Mutations in a minibinder against an Acinetobacter surface-adhesin E family protein

The target was a surface-adhesin E family protein from Acinetobacter.

Target sequence: MKILLFSLGLMSISTVTVAQTVTVAQEWQLIAEDAYHQISLNTQTVASIQREEQNLLKVWTNWQVYTEQGPQDQLRGDFTMVMYYINCQSQTIAESSRTSYFANGLQRSSKASTWHDLRPVAENSLAAQIIKIACQAQQMN

Starting binder sequence: SFEEEAEAMLDEAEPRVERAGDPRDLRLYRTLRSDVDAYINGEYDDDDDDEDFYPPDEEMMLAPLSFFLSALQ

This is the structural model for those sequences.
Amino acid sequence: MKILLFSLGLMSISTVTVAQTVTVAQEWQLIAEDAYHQISLNTQTVASIQREEQNLLKVWTNWQVYTEQGPQDQLRGDFTMVMYYINCQSQTIAESSRTSYFANGLQRSSKASTWHDLRPVAENSLAAQIIKIACQAQQMN
Amino acid sequence: SFEEEAEAMLDEAEPRVERAGDPRDLRLYRTLRSDVDAYINGEYDDDDDDEDFYPPDEEMMLAPLSFFLSALQ
């Protein structure tokens, strides 16, 4: 009778987790530019938290130098990861952490705060654009 | 878990970095992999009396990694 086919695949080593993680990473969107930086925001990692009876957003941004030379001796490709807390109702924002990197990924500096004074921002500022986009992304999550 | 998420992004980035052949991407990849390995092995929590050392949390490790992966083709 027939040859046996015992190459049964228990080969469900799924990549499902990898596919989800890759999708989240690829939701970084360029949202603004200033004189030295391209600013990107990840719209899939905007998260609501409750602090002192306020609903706040936690938002990550990337600030990458695109000019040949940037501020503080930065060069093209150097980048800073900045995390903000945002109150969408009051339109206020605070920087919670800032980690600057050389383009090759070595850390240049890092600073974080445990307490945050959320403050209003100027109309048509970069911070106002960050608030607007983050609060819109929350509604989609 | 952090380890699963970080490893997944690093594993996805590796063939893209190799395909691109750009030494800048390779150096950034190596740095990010090294940072993840150090965190998993507990190397950031050895120093109780920090001199302005601020141990990274998992989000601080994942954010630059996810941006790096998003920038690779």

All structures and effects on binding described here were computed predictions, not measurements.

1. The first mutant combined M9I and E12R in helix 1 of the binder with S66T and L69Q in helix 3. M9 had touched the target's T21, E12 its V22, and L69 its V22 and A25, while S66 had met A25 and hydrogen-bonded to W28. The mutant was predicted to perform far worse than the baseline, here the starting design. No reliable binding arrangement emerged, and the fault could not be traced to one mutation.

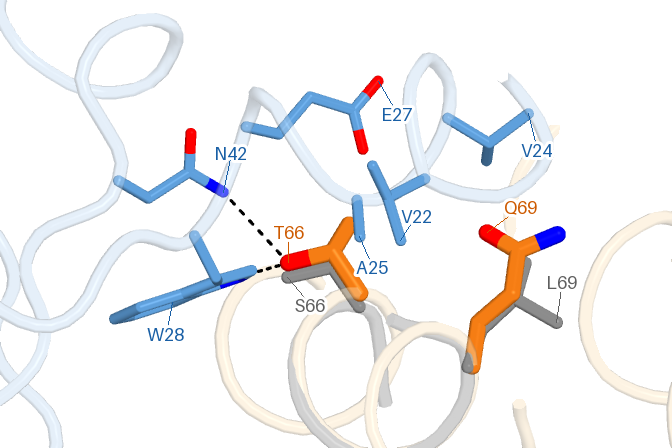
S66T and L69Q near target V22, A25 and W28, with old side chains in gray, new ones in orange and target residues in blue. The close-ups each come from a single predicted structure, whose polar contacts are dashed; the text goes by what most predictions agree on, which may be fewer bonds.

2. E59D shortened an acidic side chain in helix 3 that formed a salt bridge with the target's K58 and lay against its W60. The mutant showed better predicted binding and became the baseline. Aspartate kept both interactions, although binder A8 lost contact with target T21. The shorter, less flexible side chain may have held the same charge pair at a lower entropic cost.

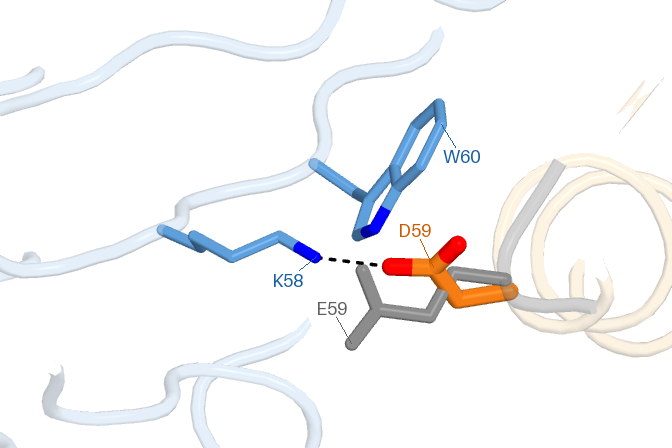
E59D beside target K58 and W60.

3. A71L enlarged a helix 3 residue that had no persistent contact with the target. Binding was expected to be on par with the baseline, and the mutation was not kept. Leucine only grazed the target's Q64, probably burying too little surface to matter.

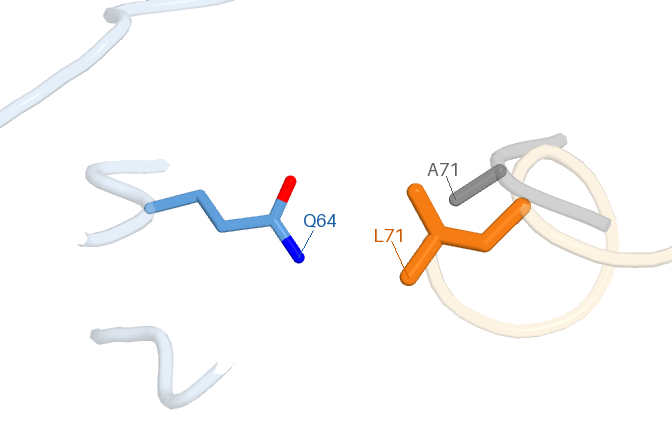
A71L near target Q64.

4. R24A and R27Q in helix 2 were combined with M60A and P64A in helix 3. R24 and R27 had hydrogen-bonded to the target backbone at R76 and A103, respectively. M60 had rested on target W60, and P64 on M81 and Y101. Given these mutations, the binder was predicted to bind far worse, and they were discarded. The complex could not be modelled with confidence, perhaps because contacts on both helices were weakened at once.

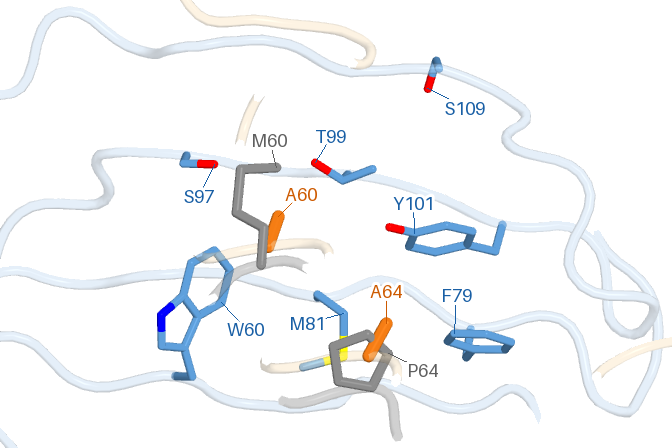
P64A and M60A near target W60, M81 and Y101.

5. D59F put an aromatic ring in place of the aspartate that paired with the target's K58 and touched its W60. The mutant was classed as strongly affinity-lowering in the prediction and was dropped. It had no dependable bound structure. Since glutamate and aspartate had both served here, the likely cause was the lost negative charge, possibly compounded by the bulk of the ring.

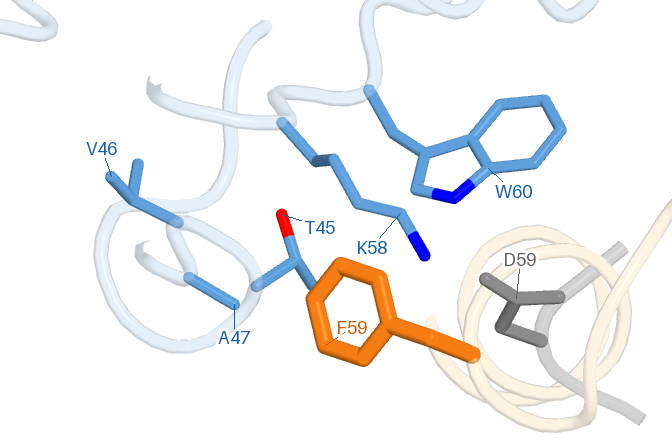
D59F near target K58 and W60.

6. This mutant carried R27H in helix 2 and A63L, F67L and S70Q in helix 3. R27 had bonded to the backbone of target A103, A63 had touched W60, and S70 had touched Q26 and W28. F67 had sat among the target's W28, N62, Q64 and F79. Predicted performance fell far below the baseline, which was retained. No clear docking was found. Removing the well-surrounded ring at position 67 was a plausible cause, but was not tested alone.

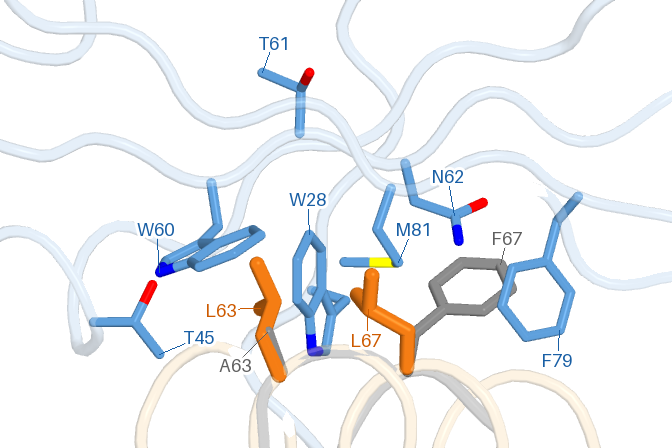
F67L and A63L, laid onto the earlier design's pose, near target W28, W60, N62 and F79.

7. R24M in helix 2 and A63P in helix 3 accompanied F53Y and Y54V in the loop between them. R24 had contacted the target's R76 backbone and A103, Y54 its K111, and A63 its W60, while F53 had no lasting partner. The mutant showed much poorer predicted binding and was set aside. Its placement on the target was uncertain. Proline lacks the amide hydrogen needed within a helix and may have distorted helix 3, though the other mutations could have contributed.

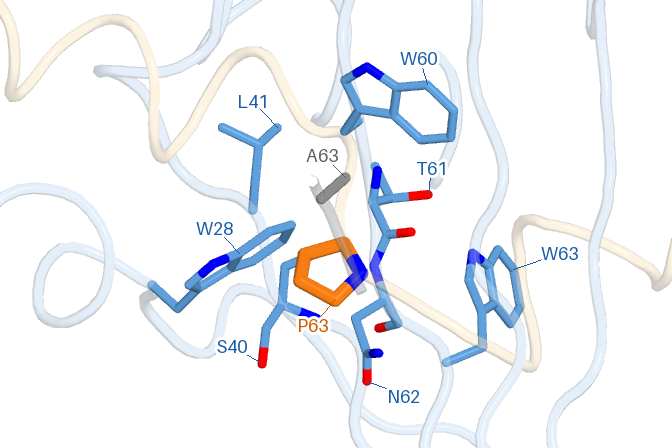
A63P, laid onto the earlier design's pose, near target W28, W60 and N62.

8. F67W enlarged the helix 3 ring that lay among the target's W28, N62, Q64 and F79. The mutant was expected to bind more strongly than the baseline and replaced it. Tryptophan kept those partners and added a hydrogen bond to N62. The binder also shifted, bringing helix 2 against target N104 and G105 while its L28 and L32 left Y101. An indole probably suited this partly aromatic, partly polar site because it offers both a broad face and a hydrogen-bond donor.

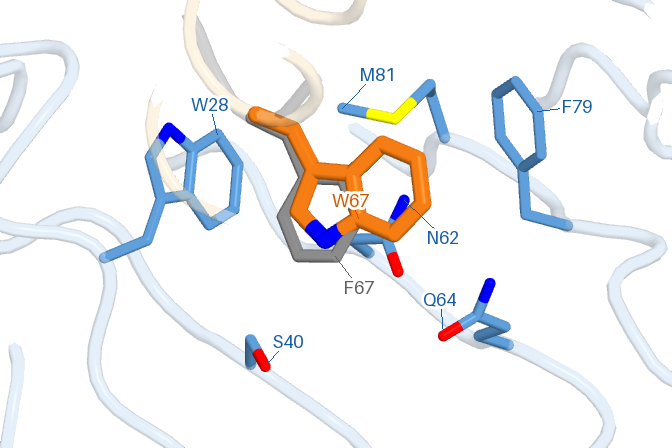
F67W among target W28, N62, Q64 and F79.

9. M60A, now made alone, trimmed the helix 3 methionine that lay on the target's W60. The binder was predicted to bind no differently, and methionine was retained. Alanine still reached W60, suggesting that the longer chain contributed little in this arrangement.

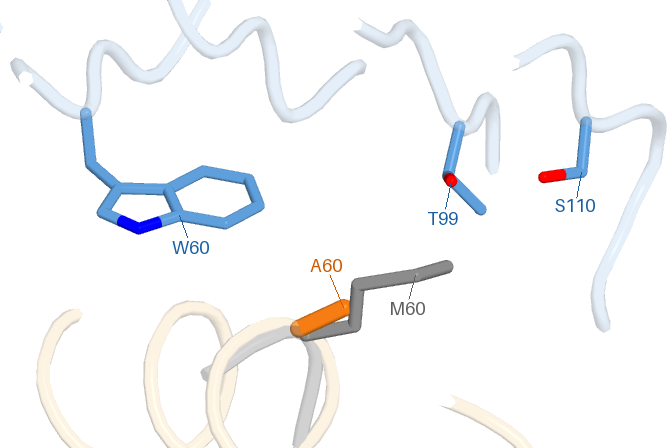
M60A near target W60 and T99.

10. M9Y in helix 1 and L28Q in helix 2 were combined with M60P and L69G in helix 3. M9 by then had no regular target contact. L28 had packed against the target's F79 and N104, M60 against W60, and L69 against A25. The combination was computed to be strongly affinity-lowering and was not kept. No convincing complex resulted. Proline and glycine may have destabilized helix 3, and glutamine may have matched F79 poorly, but these effects could not be separated.

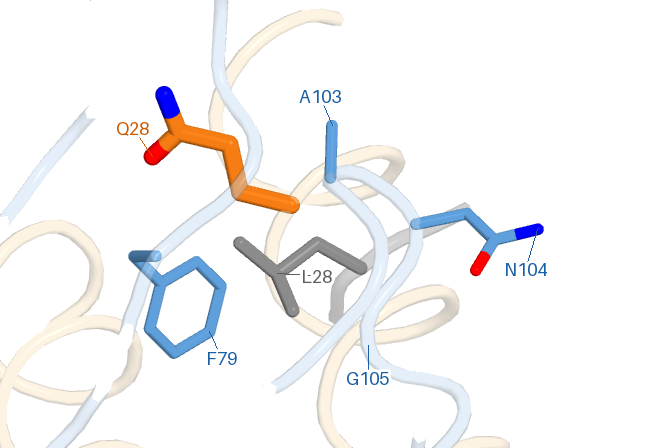
L28Q, laid onto the earlier design's pose, near target F79 and N104.

11. R16S replaced a helix 1 arginine that made no consistent contact with the target. The mutant performed worse than the baseline in the prediction and was discarded. Serine made no such contact either, so the interface contacts did not explain the loss.

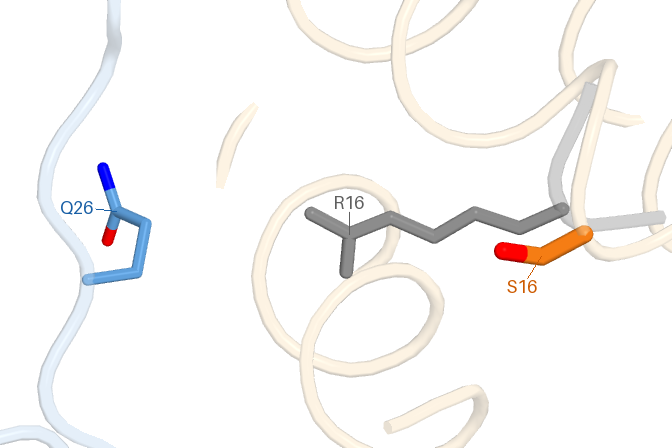
R16S with target Q26 nearby.

12. P64A, on its own, replaced the helix 3 proline that touched the target's M81 and Y101. Predicted binding was essentially unchanged, and the baseline stood. Alanine kept M81 but lost Y101. The binder shifted so that its L28 regained Y101 and its R24 bonded to the R76 backbone, while helix 2 released target N104. These gains and losses appeared to cancel.

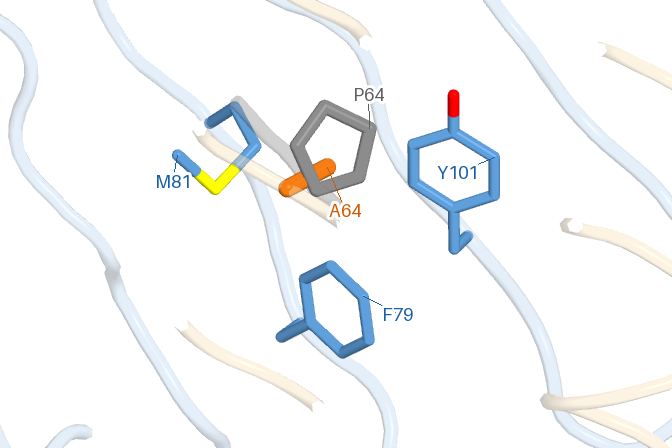
P64A near target F79, M81 and Y101.

13. R24T in helix 2 and Y54A in the loop were combined with A63Q and P64A in helix 3. Neither R24 nor Y54 had a steady partner in the baseline, whereas A63 touched the target's W60 and P64 its M81 and Y101. The mutant was expected to bind more strongly, and all four mutations were carried forward. Q63 packed against target W28 and W60 and hydrogen-bonded to N42 and T45. A64 kept the proline's partners, A54 met A112, and T24 made only glancing contacts. With the binder repositioned, its D59 gained a hydrogen bond to W60 and its M60 reached T99 and Y101. Glutamine's ability to lie along rings while bonding through its amide offered an explanation, although its share was not isolated.

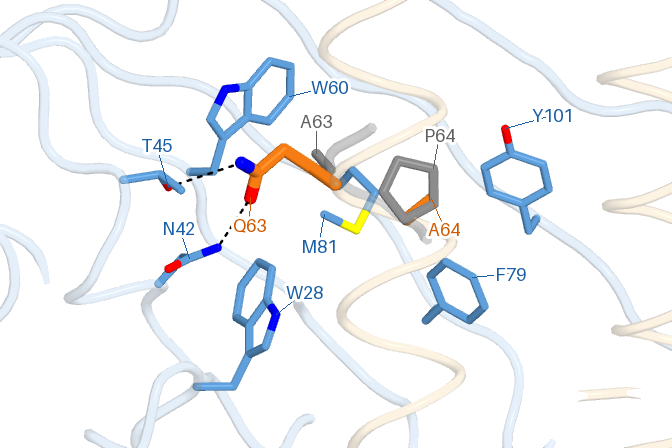
A63Q and P64A among target W28, N42, T45, W60, M81 and Y101.

14. L28I in helix 2 and E51V in the loop accompanied M60Q and S66W in helix 3. L28 had packed on the target's F79, Y101, F102 and A103, and M60 on W60, M81, T99 and Y101. S66 had hydrogen-bonded to W28, and E51 had no stable contact. With these mutations the binder was predicted to bind worse, and none was kept. In a shifted complex, Q60 added a hydrogen bond to Y101, W66 spread over five target residues including W28, and V51 stayed clear. I28, however, only brushed Q64, G77 and F79. Poorer packing by the β-branched isoleucine may have outweighed the new contacts.

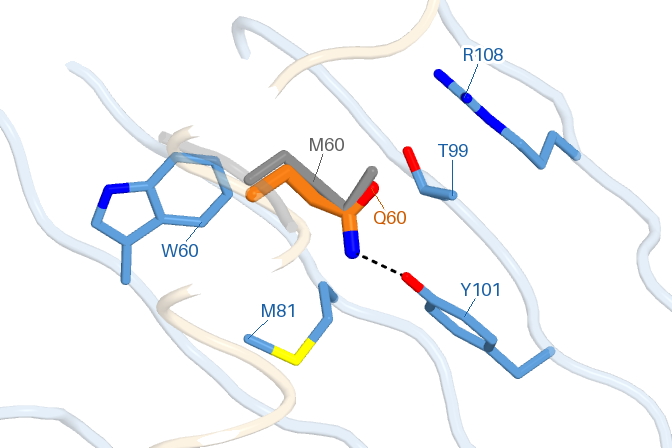
M60Q among target W60, M81, T99 and Y101.

15. E7L in helix 1 was combined with R27G, T31A and S34R in helix 2. R27 had rested on the target's A103 and T31 had grazed Y101 and F102, while E7 and S34 had no persistent contacts. The mutant was classed as affinity-enhancing in the prediction and became the baseline. G27 and A31 lightly touched the target segment from Y101 to A103, R34 skimmed G105, and L7 remained free. Binder T24 gained packing on G77, and S66 a hydrogen bond to E27. Smaller residues may have let helix 2 settle more comfortably, but no mutation could be credited individually.

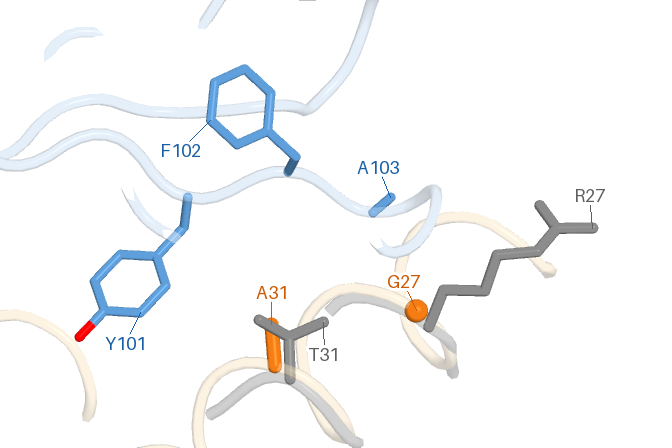
T31A and R27G beside target Y101, F102 and A103.

16. L28M replaced the helix 2 leucine held by the target's F79, Y101, F102 and A103. The mutant was predicted to perform worse than the baseline, so leucine stayed. Methionine kept F79 and A103 but exchanged Y101 and F102 for N104 and G105. The binder moved, and its L32 lost both F79 and Y101. As with isoleucine, hydrophobicity alone seemed insufficient, and leucine's shape probably fitted this aromatic patch best.

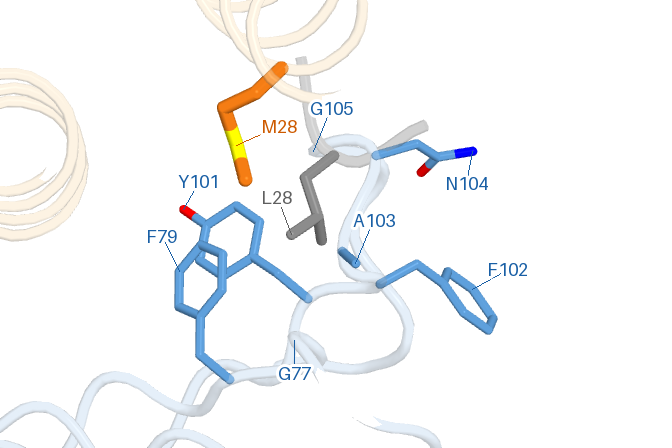
L28M near target F79 and the segment from Y101 to G105.

17. S66M replaced the helix 3 serine that hydrogen-bonded to the target's E27 and W28. The mutant showed about the same predicted binding and was not adopted. Methionine made only light contact with E27, W28, N42 and T45. The serine's bonds were apparently dispensable, perhaps because water competes well for exposed polar groups.

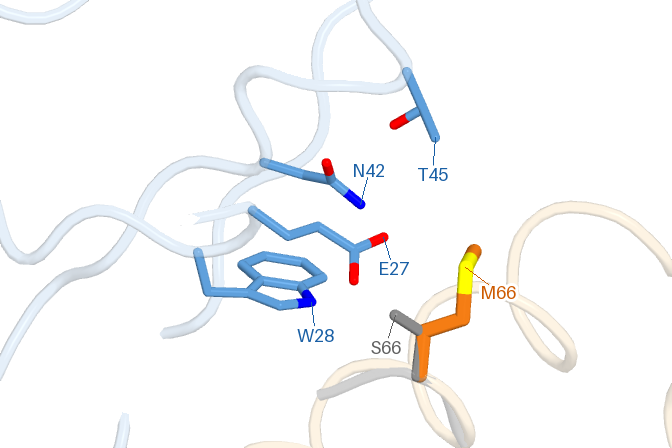
S66M near target E27, W28, N42 and T45.

18. L32A truncated the helix 2 leucine that packed on the target's F79 and Y101. Binding was expected to be far weaker than that of the baseline, and the mutation was rejected. Alanine had no lasting contact. The binder shifted, its L28 also lost both rings, and new contacts from M60 and A64 did not compensate. The two leucines, a helical turn apart, seemed to act as one hydrophobic anchor.

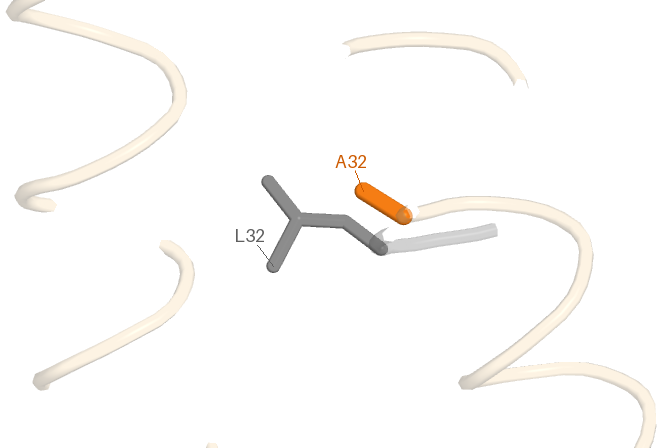
L32A, with the old binder laid onto the new pose and no target residue close enough to be drawn.

19. R34Y and D35E in helix 2 were combined with M61K and Q63N in helix 3. D35 had hydrogen-bonded to the target's Y101 and formed a salt bridge with R108. R34 had grazed G105 and M61 had grazed Y101, while Q63 had contacted W28, W60, N42 and T45. With these mutations the binder was predicted to bind far worse, and the baseline was kept. N63 preserved the glutamine's interactions, but Y34, E35 and K61 made no steady contact, and binder L28 slid off Y101 and F102. Loss of the D35 interactions was a plausible cause, although it was not isolated.

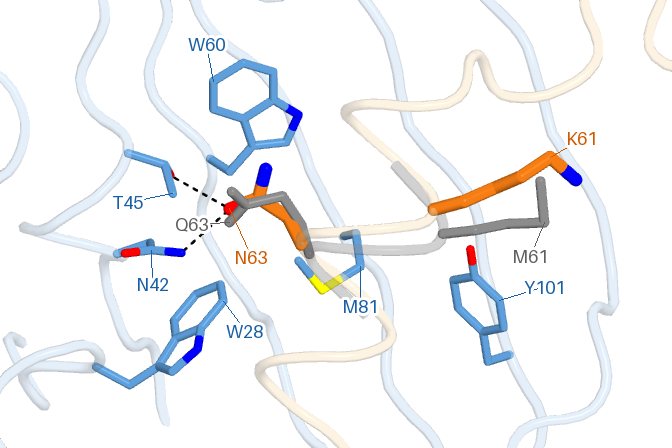
Q63N and M61K near target W28, N42, T45, W60 and Y101.

The best design overall was mutant 15, which carried E7L, R24T, R27G, T31A, S34R, Y54A, E59D, A63Q, P64A and F67W. Its interface was modelled with confidence, and its predicted binding was far better than that of the starting design.

Final binder sequence: SFEEEALAMLDEAEPRVERAGDPTDLGLYRALRRDVDAYINGEYDDDDDDEDFAPPDEDMMLQALSWFLSALQ

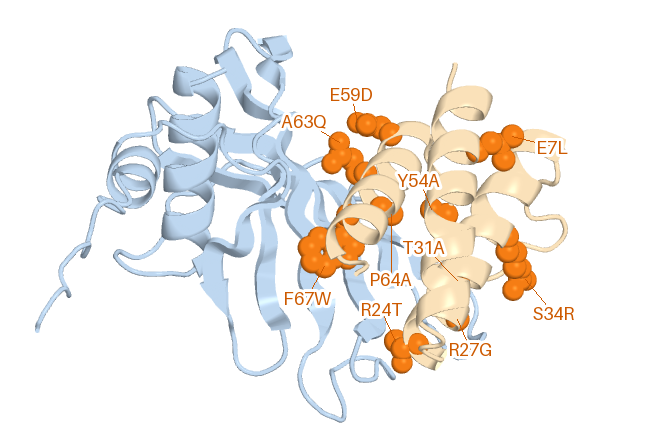
The final complex, with the target in pale blue, the binder in pale orange and side chains that differ from the start as orange spheres.

The predictions favored a binder that laid two helices across the target's aromatic strand residues. Single mutations supported leucines at binder positions 28 and 32 against target F79 and Y101, an aspartate at 59 beside K58 and W60, and a tryptophan at 67 that packed by W28 and F79 and bonded to N62. Combined mutations gave less certain support for a glutamine at 63 reaching N42 and T45, an aspartate at 35 pairing with R108, and small residues at 27 and 31. Binder positions 60, 64, 66 and 71 tolerated the single substitutions tried. The predictions disfavored reshaping or shrinking the leucine pair, replacing the acid at 59 with a bulky ring and, for unclear reasons, exchanging R16 for serine. New prolines in helix 3 also appeared risky, though they were tested only in combination.